Biochemist: Which surface does this nanobody have to cover?

Structural biologist: A helix and a nearby loop and strand on the energy transducer TonB from Rugamonas. Every structure and binding effect here is computed, not measured.

Biochemist: The target sequence is: MSLLAGLLTSCYRQPTVLPPPPVTRAPAPAPTPAPGTRQAANLDDYKIQVARHIVAANPKQIFYGTLPPMLPAIVVLDFTIDSNGNIGNLRVHRSRDEDASSIAMNAVRQAEPLPRPGALLRGRHLAVTETFLFNRDYQFQLRTLAGPQ

The starting nanobody is: QVQLQESGGGLVQAGGSLRLSCTVSGRTFSFYPFGWFRQAAGKGREFVAAMSVSGSKTYHTDSVKGRFTISKDSAKNTMYLQMNSLKPEDTAVYYCAHGIAFRLVFEGEKGLNWGQGTQVTVSS

Co-folded model of the target and the binder:
């Protein structure tokens, strides 16, 4: 039971303008698929599912609210996802900030295994690109989840 | 979990040199920037030097510039502080630390992972 709709105080925990990761309940009886990971209907929905999973795995590295007008760092990562949600070929496609690159790569690794792609997987691997948008404190939002800029 | 252990401290005469080492155990050493800090008796912990994850950027506090050099050997999972031209004012417990970003290490802000410290004593 970790998900609350954006309602945390500034004393120690901070929800606000963007919703936090999804909320859940306690009693998962079966070793069935990970809770909250429905088969995505299409690639766009799957990418959202993956992005939410990365956010949920890295709560201390997330900032909420509107993007700053000038982002101190942007990192584009390429990676693959296999049928089990394991990550392959993780690499920095574009970055000018080595600290941000390290944080982004660690964040993706921290989220392994990712949601399984299921029927969206056409071969052995599904290729994904994600963009990390950093603020000055090296916290990030993911472009897949970020609002219009 | 990353653990840091300093070594190489000791007693040295003014004008002498020491090389401090910080050995890292755990799975993420080579992916994080690090720094050296010191705490003299009765004083707060102060920043000494920092190095970025790649080693391409370093920053030394003014009082040690030209005398101390921060470096690393990634193959040995070891970080160093070469201290030359030591002064009695350099007497302190020296700590290594790492953080998630170079700027955050040298600003001494939240999120640093600390070693246990090694004593350096510089006699007159």
């Amino acid at each position: 039971m970790s998900l609350l709709a954006g309602l945390l105080t500034s004393c120690y925990r901070q929800p606000t303008v963007l919703p936090p990761p999804p909320v859940t309940r306690a009693p998962a009886p079966a070793p069935t698929p990970a809770p909250g990971t429905r088969q995505a209907a299409n690639l766009d929905d799957y990418k959202i599912q993956v992005a939410r999973h990365i956010v949920a795995a890295n709560p201390k590295q997330i900032f909420y609210g509107t993007l700053p007008p000038m982002l101190p760092a942007i990192v584009v990562l390429d990676f693959t996802i296999d049928s089990n949600g394991n990550i392959g070929n993780l690499r920095v496609h574009r970055s000018r900030d080595e600290d941000a690159s390290s944080i982004a790569m660690n964040a993706v690794r921290q989220a392994e295994p990712l949601p399984r792609p299921g029927a969206l997987l056409r071969g052995r691997h599904l290729a994904v690109t994600e963009t990390f948008l950093f603020n000055r404190d090296y916290q990030f939002q993911l472009r897949t989840l970020a609002g219009p800029q | 979990q990353v653990q840091l252990q300093e070594s190489g401290g000791g007693l040295v005469q003014a004008g002498g040199s020491l090389r401090l080492s910080c050995t890292v155990s755990g799975r993420t050493f080579s992916f994080y920037p690090f720094g050296w800090f010191r705490q003299a008796a009765g004083k707060g912990r102060e920043f000494v030097a920092a190095m970025s994850v790649s080693g391409s950027k370093t920053y030394h506090t003014d009082s040690v510039k030209g005398r101390f050099t921060i470096s690393k050997d990634s193959a040995k999972n070891t970080m160093y502080l070469q201290m030359n031209s030591l002064k009695p004012e350099d007497t302190a417990v020296y700590y290594c630390a790492h953080g998630i970003a170079f700027r955050l290490v040298f600003e001494g802000e939240k999120g640093l992972n600390w070693g246990q410290g090694t004593q350096v004593t510089v006699s007159s």

Numbering runs sequentially along each chain, and each round modifies the baseline, the best design so far. Round one is S52L and S54T in CDR2, with I100L and F102M in CDR3. The start has no reliable pose, so their contacts are unknown. How is the bound state affected?

Structural biologist: It is predicted to be destabilised. The variant has no reliable pose either, so contacts offer no explanation.

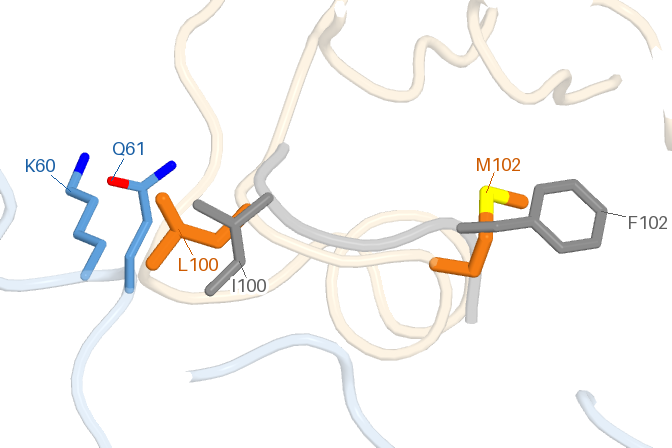
I100L and F102M near target Lys60 and Gln61, with the old binder laid onto the new pose, old side chains gray, new ones orange and target residues blue. Only one of the repeated predictions is pictured each time, with dashes for its possible hydrogen bonds; only those that persist from model to model count as bonds in the text.

Biochemist: F106R and K110G change CDR3, again with no known contacts. Worth it?

Structural biologist: Probably, yes. A gain in binding is predicted, and this becomes the baseline. A defined pose emerges, though neither new residue touches the target steadily. Any effect may be indirect, perhaps through loop shape.

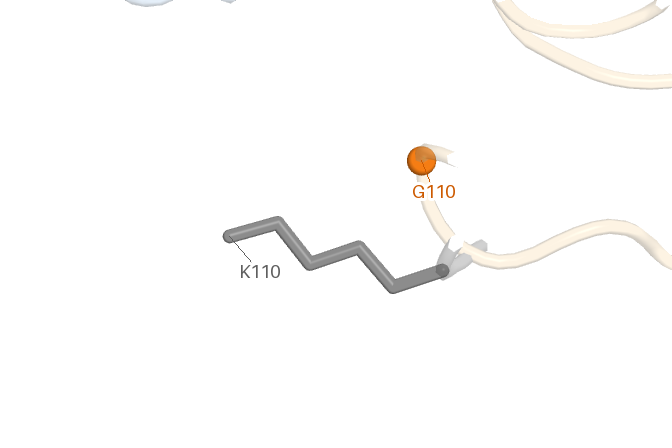
K110G, with no target residue close enough to draw.

Biochemist: Take F29W, S52Y, V53T and L104E. Binder Phe29 has no steady partner, Ser52 hydrogen-bonds to target Glu98, Val53 rests against that glutamate, and Leu104 lies on target Tyr138. Would this variant bind less well?

Structural biologist: Yes, far less well in the prediction, with no trustworthy pose. Tyrosine may be too bulky to replace serine, and glutamate is a poor substitute for leucine against an aromatic ring.

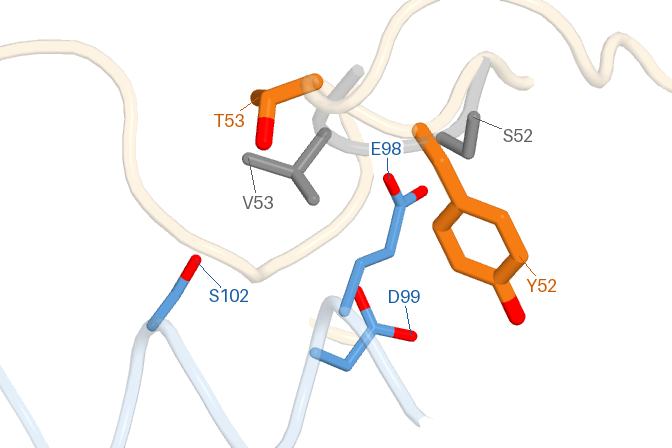
S52Y and V53T laid onto the earlier pose, near target Glu98, Asp99 and Ser102.

Biochemist: Next come P33K, V53F, S54T and I100V. Binder Pro33 grazes target Asp99, Val53 touches target Glu98, Ser54 hydrogen-bonds to it through backbone and side chain, and Ile100 meets target Ile103. What happens to the bound state?

Structural biologist: It is strongly destabilised in the model, and the pose becomes uncertain. Larger CDR2 residues might crowd Glu98, but no swap is isolated.

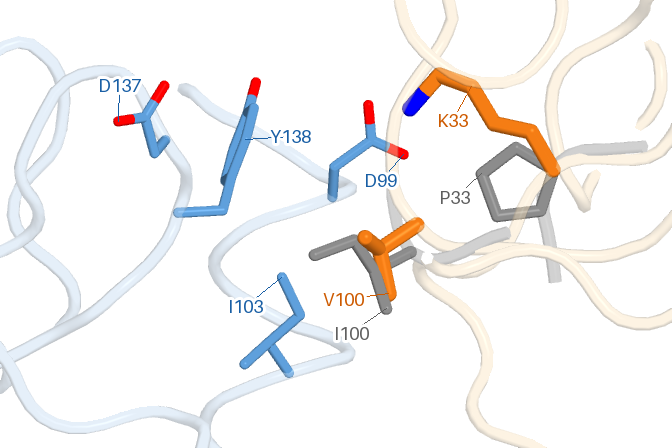
I100V and P33K laid onto the earlier pose, near target Asp99, Ile103 and Tyr138.

Biochemist: Are V53I and L104K worthwhile? The old residues lean on target Glu98 and Tyr138, respectively.

Structural biologist: Probably not; binding is predicted to fall, and no clear pose remains. Isoleucine adds just one carbon, so I suspect the charge replacing binder Leu104.

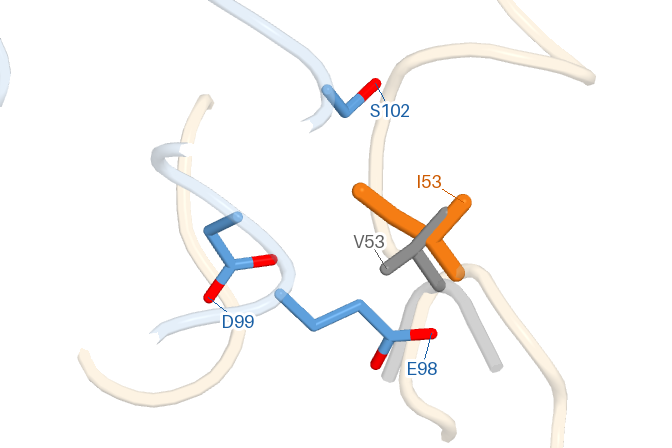
V53I near target Glu98, Asp99 and Ser102.

Biochemist: Consider V53T, S54N, A101I and R103L. Binder Val53 and Ser54 engage target Glu98, and Ala101 sits against target Asp99 and Tyr138. Binder Arg103 hydrogen-bonds to the backbone of target Arg136, despite their like charges. Is binding weaker?

Structural biologist: Much weaker, by prediction, without a dependable pose. Leucine removes the repulsion but has no side-chain donor, and isoleucine may overfill the alanine's space.

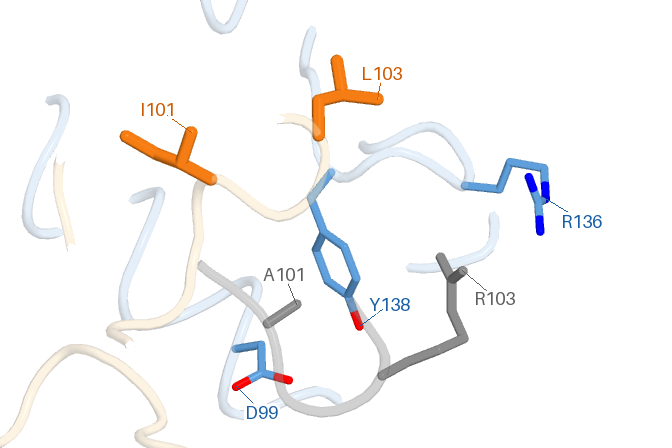
R103L and A101I laid onto the earlier pose, near target Asp99, Arg136 and Tyr138.

Biochemist: With R27I and V53K, CDR1's Arg27 starts out hydrogen-bonded to target Gln110, and binder Val53 against target Glu98. How does the bound state respond?

Structural biologist: Its predicted stability is about the same, so the baseline stays. The pose shifts: binder Lys53 nestles against target Glu98 and Ser102, forming a salt bridge and a hydrogen bond, respectively. Binder Ile27 has no steady partner, so gains and losses may cancel.

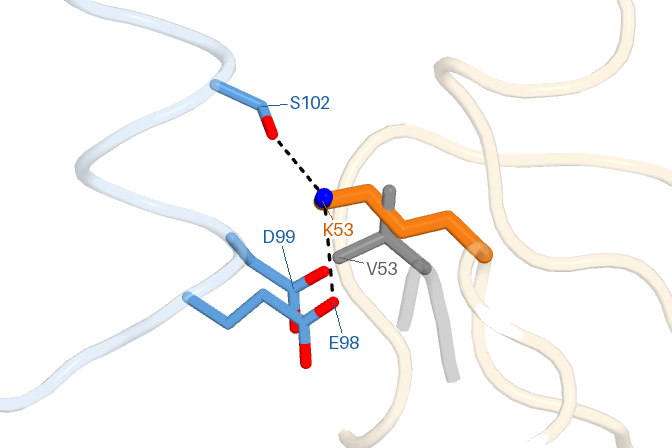
V53K near target Glu98, Asp99 and Ser102.

Biochemist: What about S30N, P33A, V53I and I100V? Binder Ser30 has no steady contact, while Pro33 brushes target Asp99, Val53 touches target Glu98 and Ile100 touches target Ile103. Worth making?

Structural biologist: Probably, yes. A large gain is predicted, and all four enter the baseline. Binder Ile53 lies across target Asp99, Ser102 and Ile103, with a backbone hydrogen bond to Asp99. Binder Val100 meets target Tyr138, Asn30 grazes target Asn106, and Ala33 has no steady contact. Elsewhere, binder Phe31 reaches target Asn106 and Gln110, and Ser56 bonds to target Glu98.

A closer fit along the helix seems likely. Yet V53I and I100V each appeared in losing combinations, so context matters and neither earns sole credit.

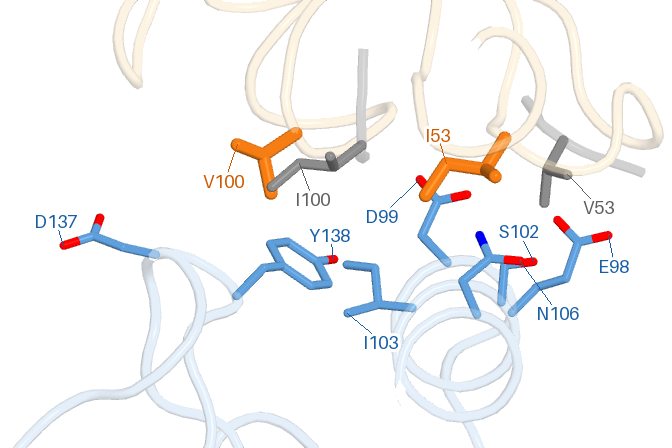
V53I and I100V near target Asp99, Ser102, Ile103 and Tyr138.

Biochemist: Now V100F and L104V. Both old residues touch target Tyr138, and binder Leu104 also touches target Asp137. Would binding suffer?

Structural biologist: Yes, the predicted loss is large. Binder Phe100 still meets Tyr138, but Val104 loses steady contact, probably because it is too short.

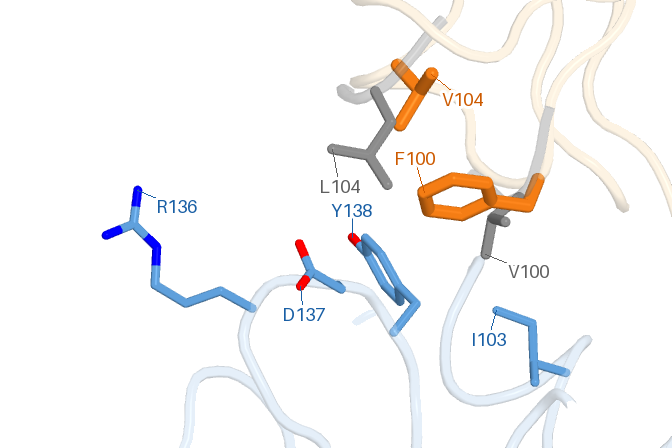
V100F and L104V near target Asp137 and Tyr138.

Biochemist: For S54N and F102Y, binder Ser54 hydrogen-bonds to target Glu98, and Phe102 bonds through its backbone to target Asp99. What is the impact on the bound state?

Structural biologist: The model destabilises it greatly and gives no settled pose. Asparagine may misplace the donor for Glu98, or tyrosine's extra hydroxyl may fit poorly.

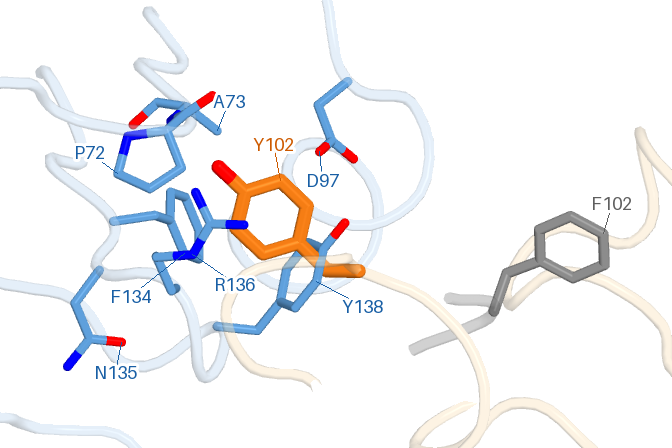
F102Y laid onto the earlier pose, near target Pro72, Asp97, Phe134 and Arg136.

Biochemist: Is it worth combining N30W, S52T, S54T and S56G? Binder Asn30 skims target Asn106, and all three serines hydrogen-bond to target Glu98.

Structural biologist: Probably not; predicted binding drops sharply and the pose is unresolved. Glycine removes a hydroxyl, while threonine's methyl may misalign the other two. The tryptophan could also contribute.

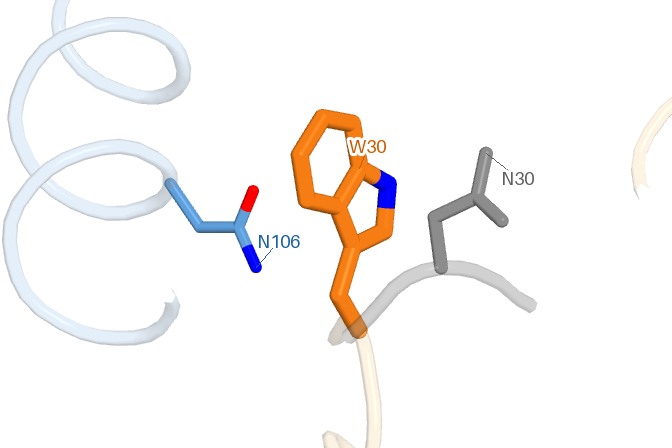
N30W laid onto the earlier pose, near target Asn106.

Biochemist: Then F31T and F102A. Binder Phe31 rests on target Asn106 and Gln110, and Phe102 has that backbone bond to target Asp99. Would this bind less well?

Structural biologist: No, it is predicted to bind better and becomes the baseline. Binder Thr31 only brushes Asn106, Ala102 keeps the backbone bond, and binder Glu109 gains a salt bridge to target Arg136. Shedding bulk may let the loops settle.

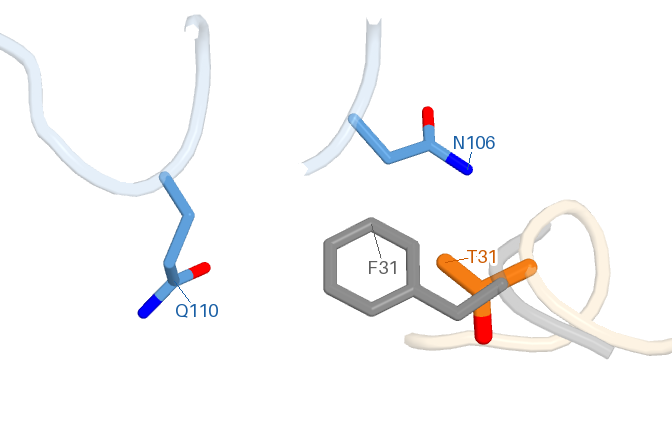
F31T near target Asn106 and Gln110.

Biochemist: S52Y and S56R replace two serines bonded to target Glu98. How does the bound state fare?

Structural biologist: It is predicted to be far less stable. The pose moves, binder Tyr52 merely leans on target Glu98 and Asp99, and Arg56 finds no steady partner. Binder Glu109's salt bridge also goes. Precise hydroxyl placement seems to matter more than opposite charge.

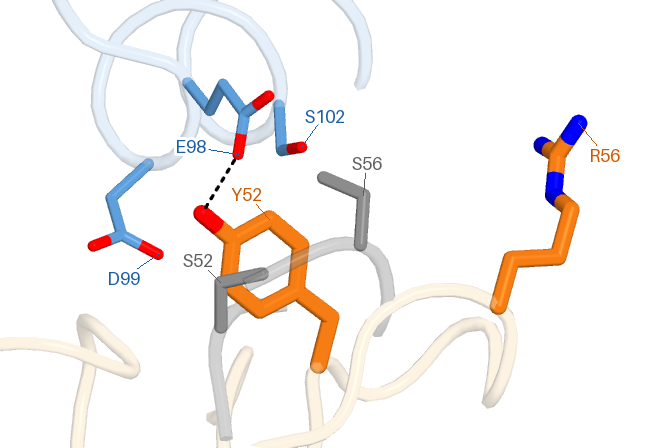
S52Y and S56R near target Glu98, Asp99 and Ser102.

Biochemist: Should we make T31N and I53L? Binder Thr31 grazes target Asn106, and Ile53 covers target Asp99, Ser102 and Ile103, bonding to Asp99 through its backbone.

Structural biologist: Probably not; a steep fall in binding is predicted, with no credible pose. Leucine branches further from the backbone and may fit the helix differently, though T31N could share the blame.

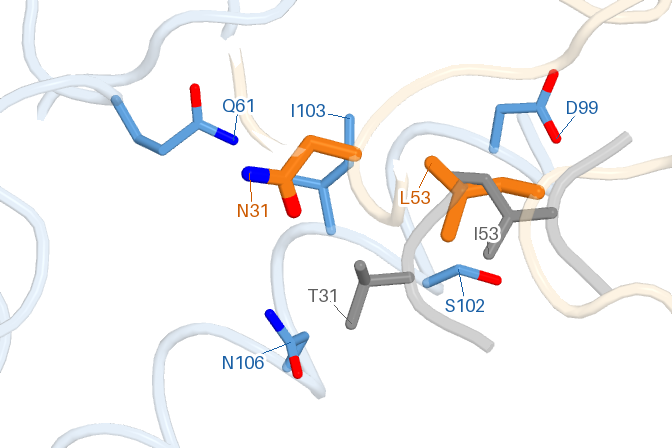
I53L and T31N near target Asp99, Ser102, Ile103 and Asn106.

Biochemist: Take S54P, A101Y, R103F and L104I. Binder Ser54 bonds to target Glu98 and Arg103 to target Arg136's backbone. Binder Ala101 and Leu104 flank target Tyr138, also touching target Asp99 and Asp137, respectively. Is binding poorer?

Structural biologist: Yes, far poorer in the model, and the pose is indeterminate. Removing two side-chain donors while adding aromatic bulk plausibly disrupts both loops.

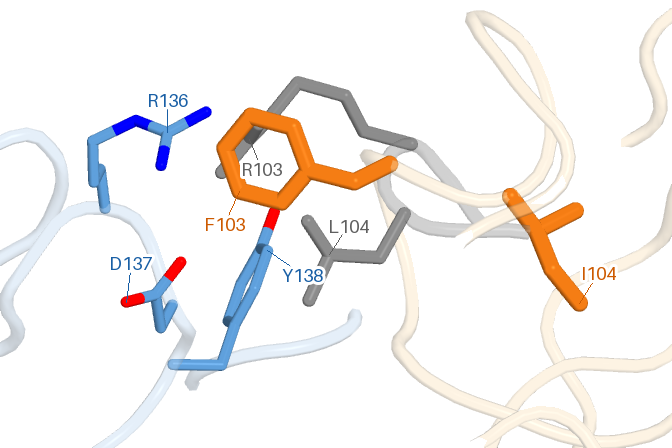
R103F and L104I laid onto the earlier pose, near target Arg136, Asp137 and Tyr138.

Biochemist: V100K and A101N change residues touching target Tyr138, with binder Ala101 also against target Asp99. What becomes of the bound state?

Structural biologist: Strong destabilisation is predicted. Binder Lys100 hydrogen-bonds to target Asp137's backbone, Asn101 keeps alanine's partners, and Asn30 gains a backbone bond to target Asn106. But binder Arg103 loses its hydrogen bond and Leu104 both its contacts, suggesting the larger residues displace CDR3.

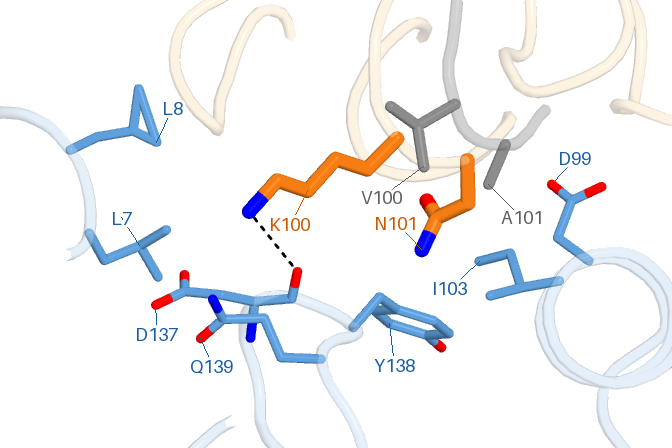
V100K and A101N near target Asp99, Asp137 and Tyr138.

Biochemist: S52L and S54A again replace serines bonded to target Glu98. Worth it?

Structural biologist: Probably not; predicted binding falls heavily, leaving no reliable pose. Neither side chain can donate a hydrogen bond, which likely leaves that carboxylate poorly satisfied.

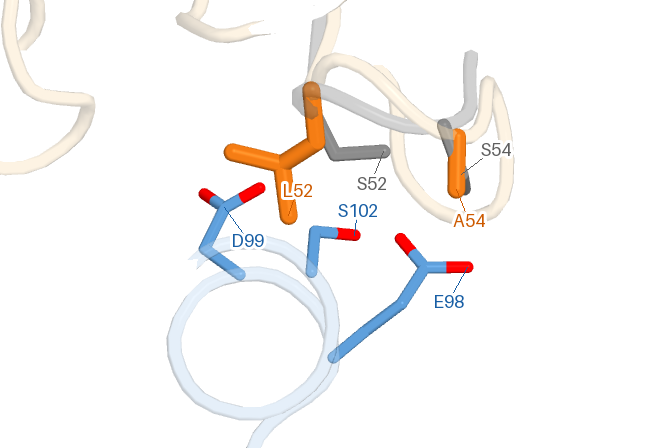
S52L and S54A laid onto the earlier pose, near target Glu98, Asp99 and Ser102.

Biochemist: Consider T31R, I53L, A102P and L104Q. Binder Thr31 skims target Asn106, Ile53 lies along the helix, Ile53 and Ala102 make backbone bonds to target Asp99, and Leu104 touches target Asp137 and Tyr138. Would this bind less well?

Structural biologist: Yes, much less well by prediction, with the pose in doubt. Proline lacks the backbone NH that probably serves Asp99, and glutamine makes a hydrophobic contact polar, though neither is tested alone.

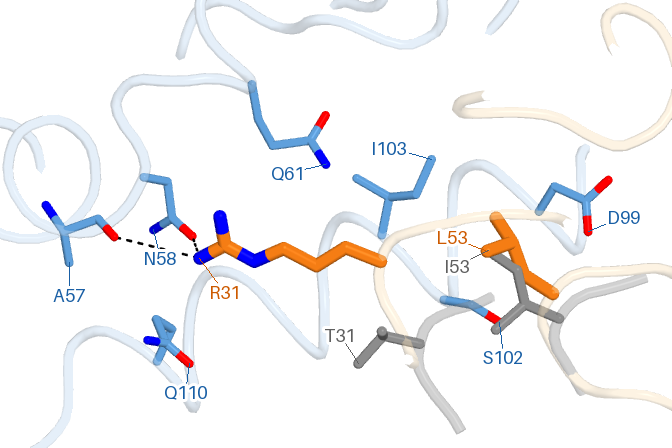
I53L and T31R near target Asp99, Ser102, Ile103 and Gln110.

Biochemist: Which design is best overall?

Structural biologist: The one from round twelve, carrying S30N, F31T, P33A, V53I, I100V, F102A, F106R and K110G. It is predicted to bind far better than the start, with a confidently modelled interface.

Its sequence is: QVQLQESGGGLVQAGGSLRLSCTVSGRTFNTYAFGWFRQAAGKGREFVAAMSISGSKTYHTDSVKGRFTISKDSAKNTMYLQMNSLKPEDTAVYYCAHGVAARLVREGEGGLNWGQGTQVTVSS

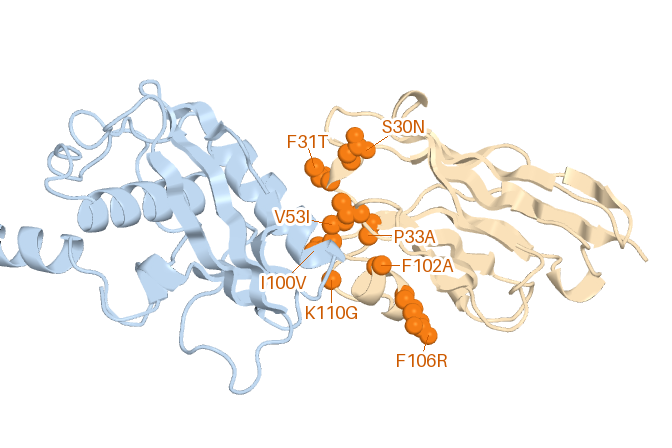
The whole final complex, with the target pale blue, the binder pale orange and side chains that differ from the start as orange spheres.

Biochemist: So what does this target want from a binder?

Structural biologist: The predictions favor small hydroxyl donors, binder Ser52, Ser54 and Ser56, around target Glu98. They favor binder Ile53 along the helix, with its backbone and that of Ala102 bonding to target Asp99. Target Tyr138 suits compact binder Val100 and Ala101, plus the longer, hydrophobic Leu104. Target Arg136 takes a backbone hydrogen bond from binder Arg103 and a salt bridge from Glu109.

They disfavor replacing those serines, enlarging binder positions 100 and 101, putting proline at 102, or shortening Leu104 or making it polar. Since the swaps come in groups, these preferences remain inferences.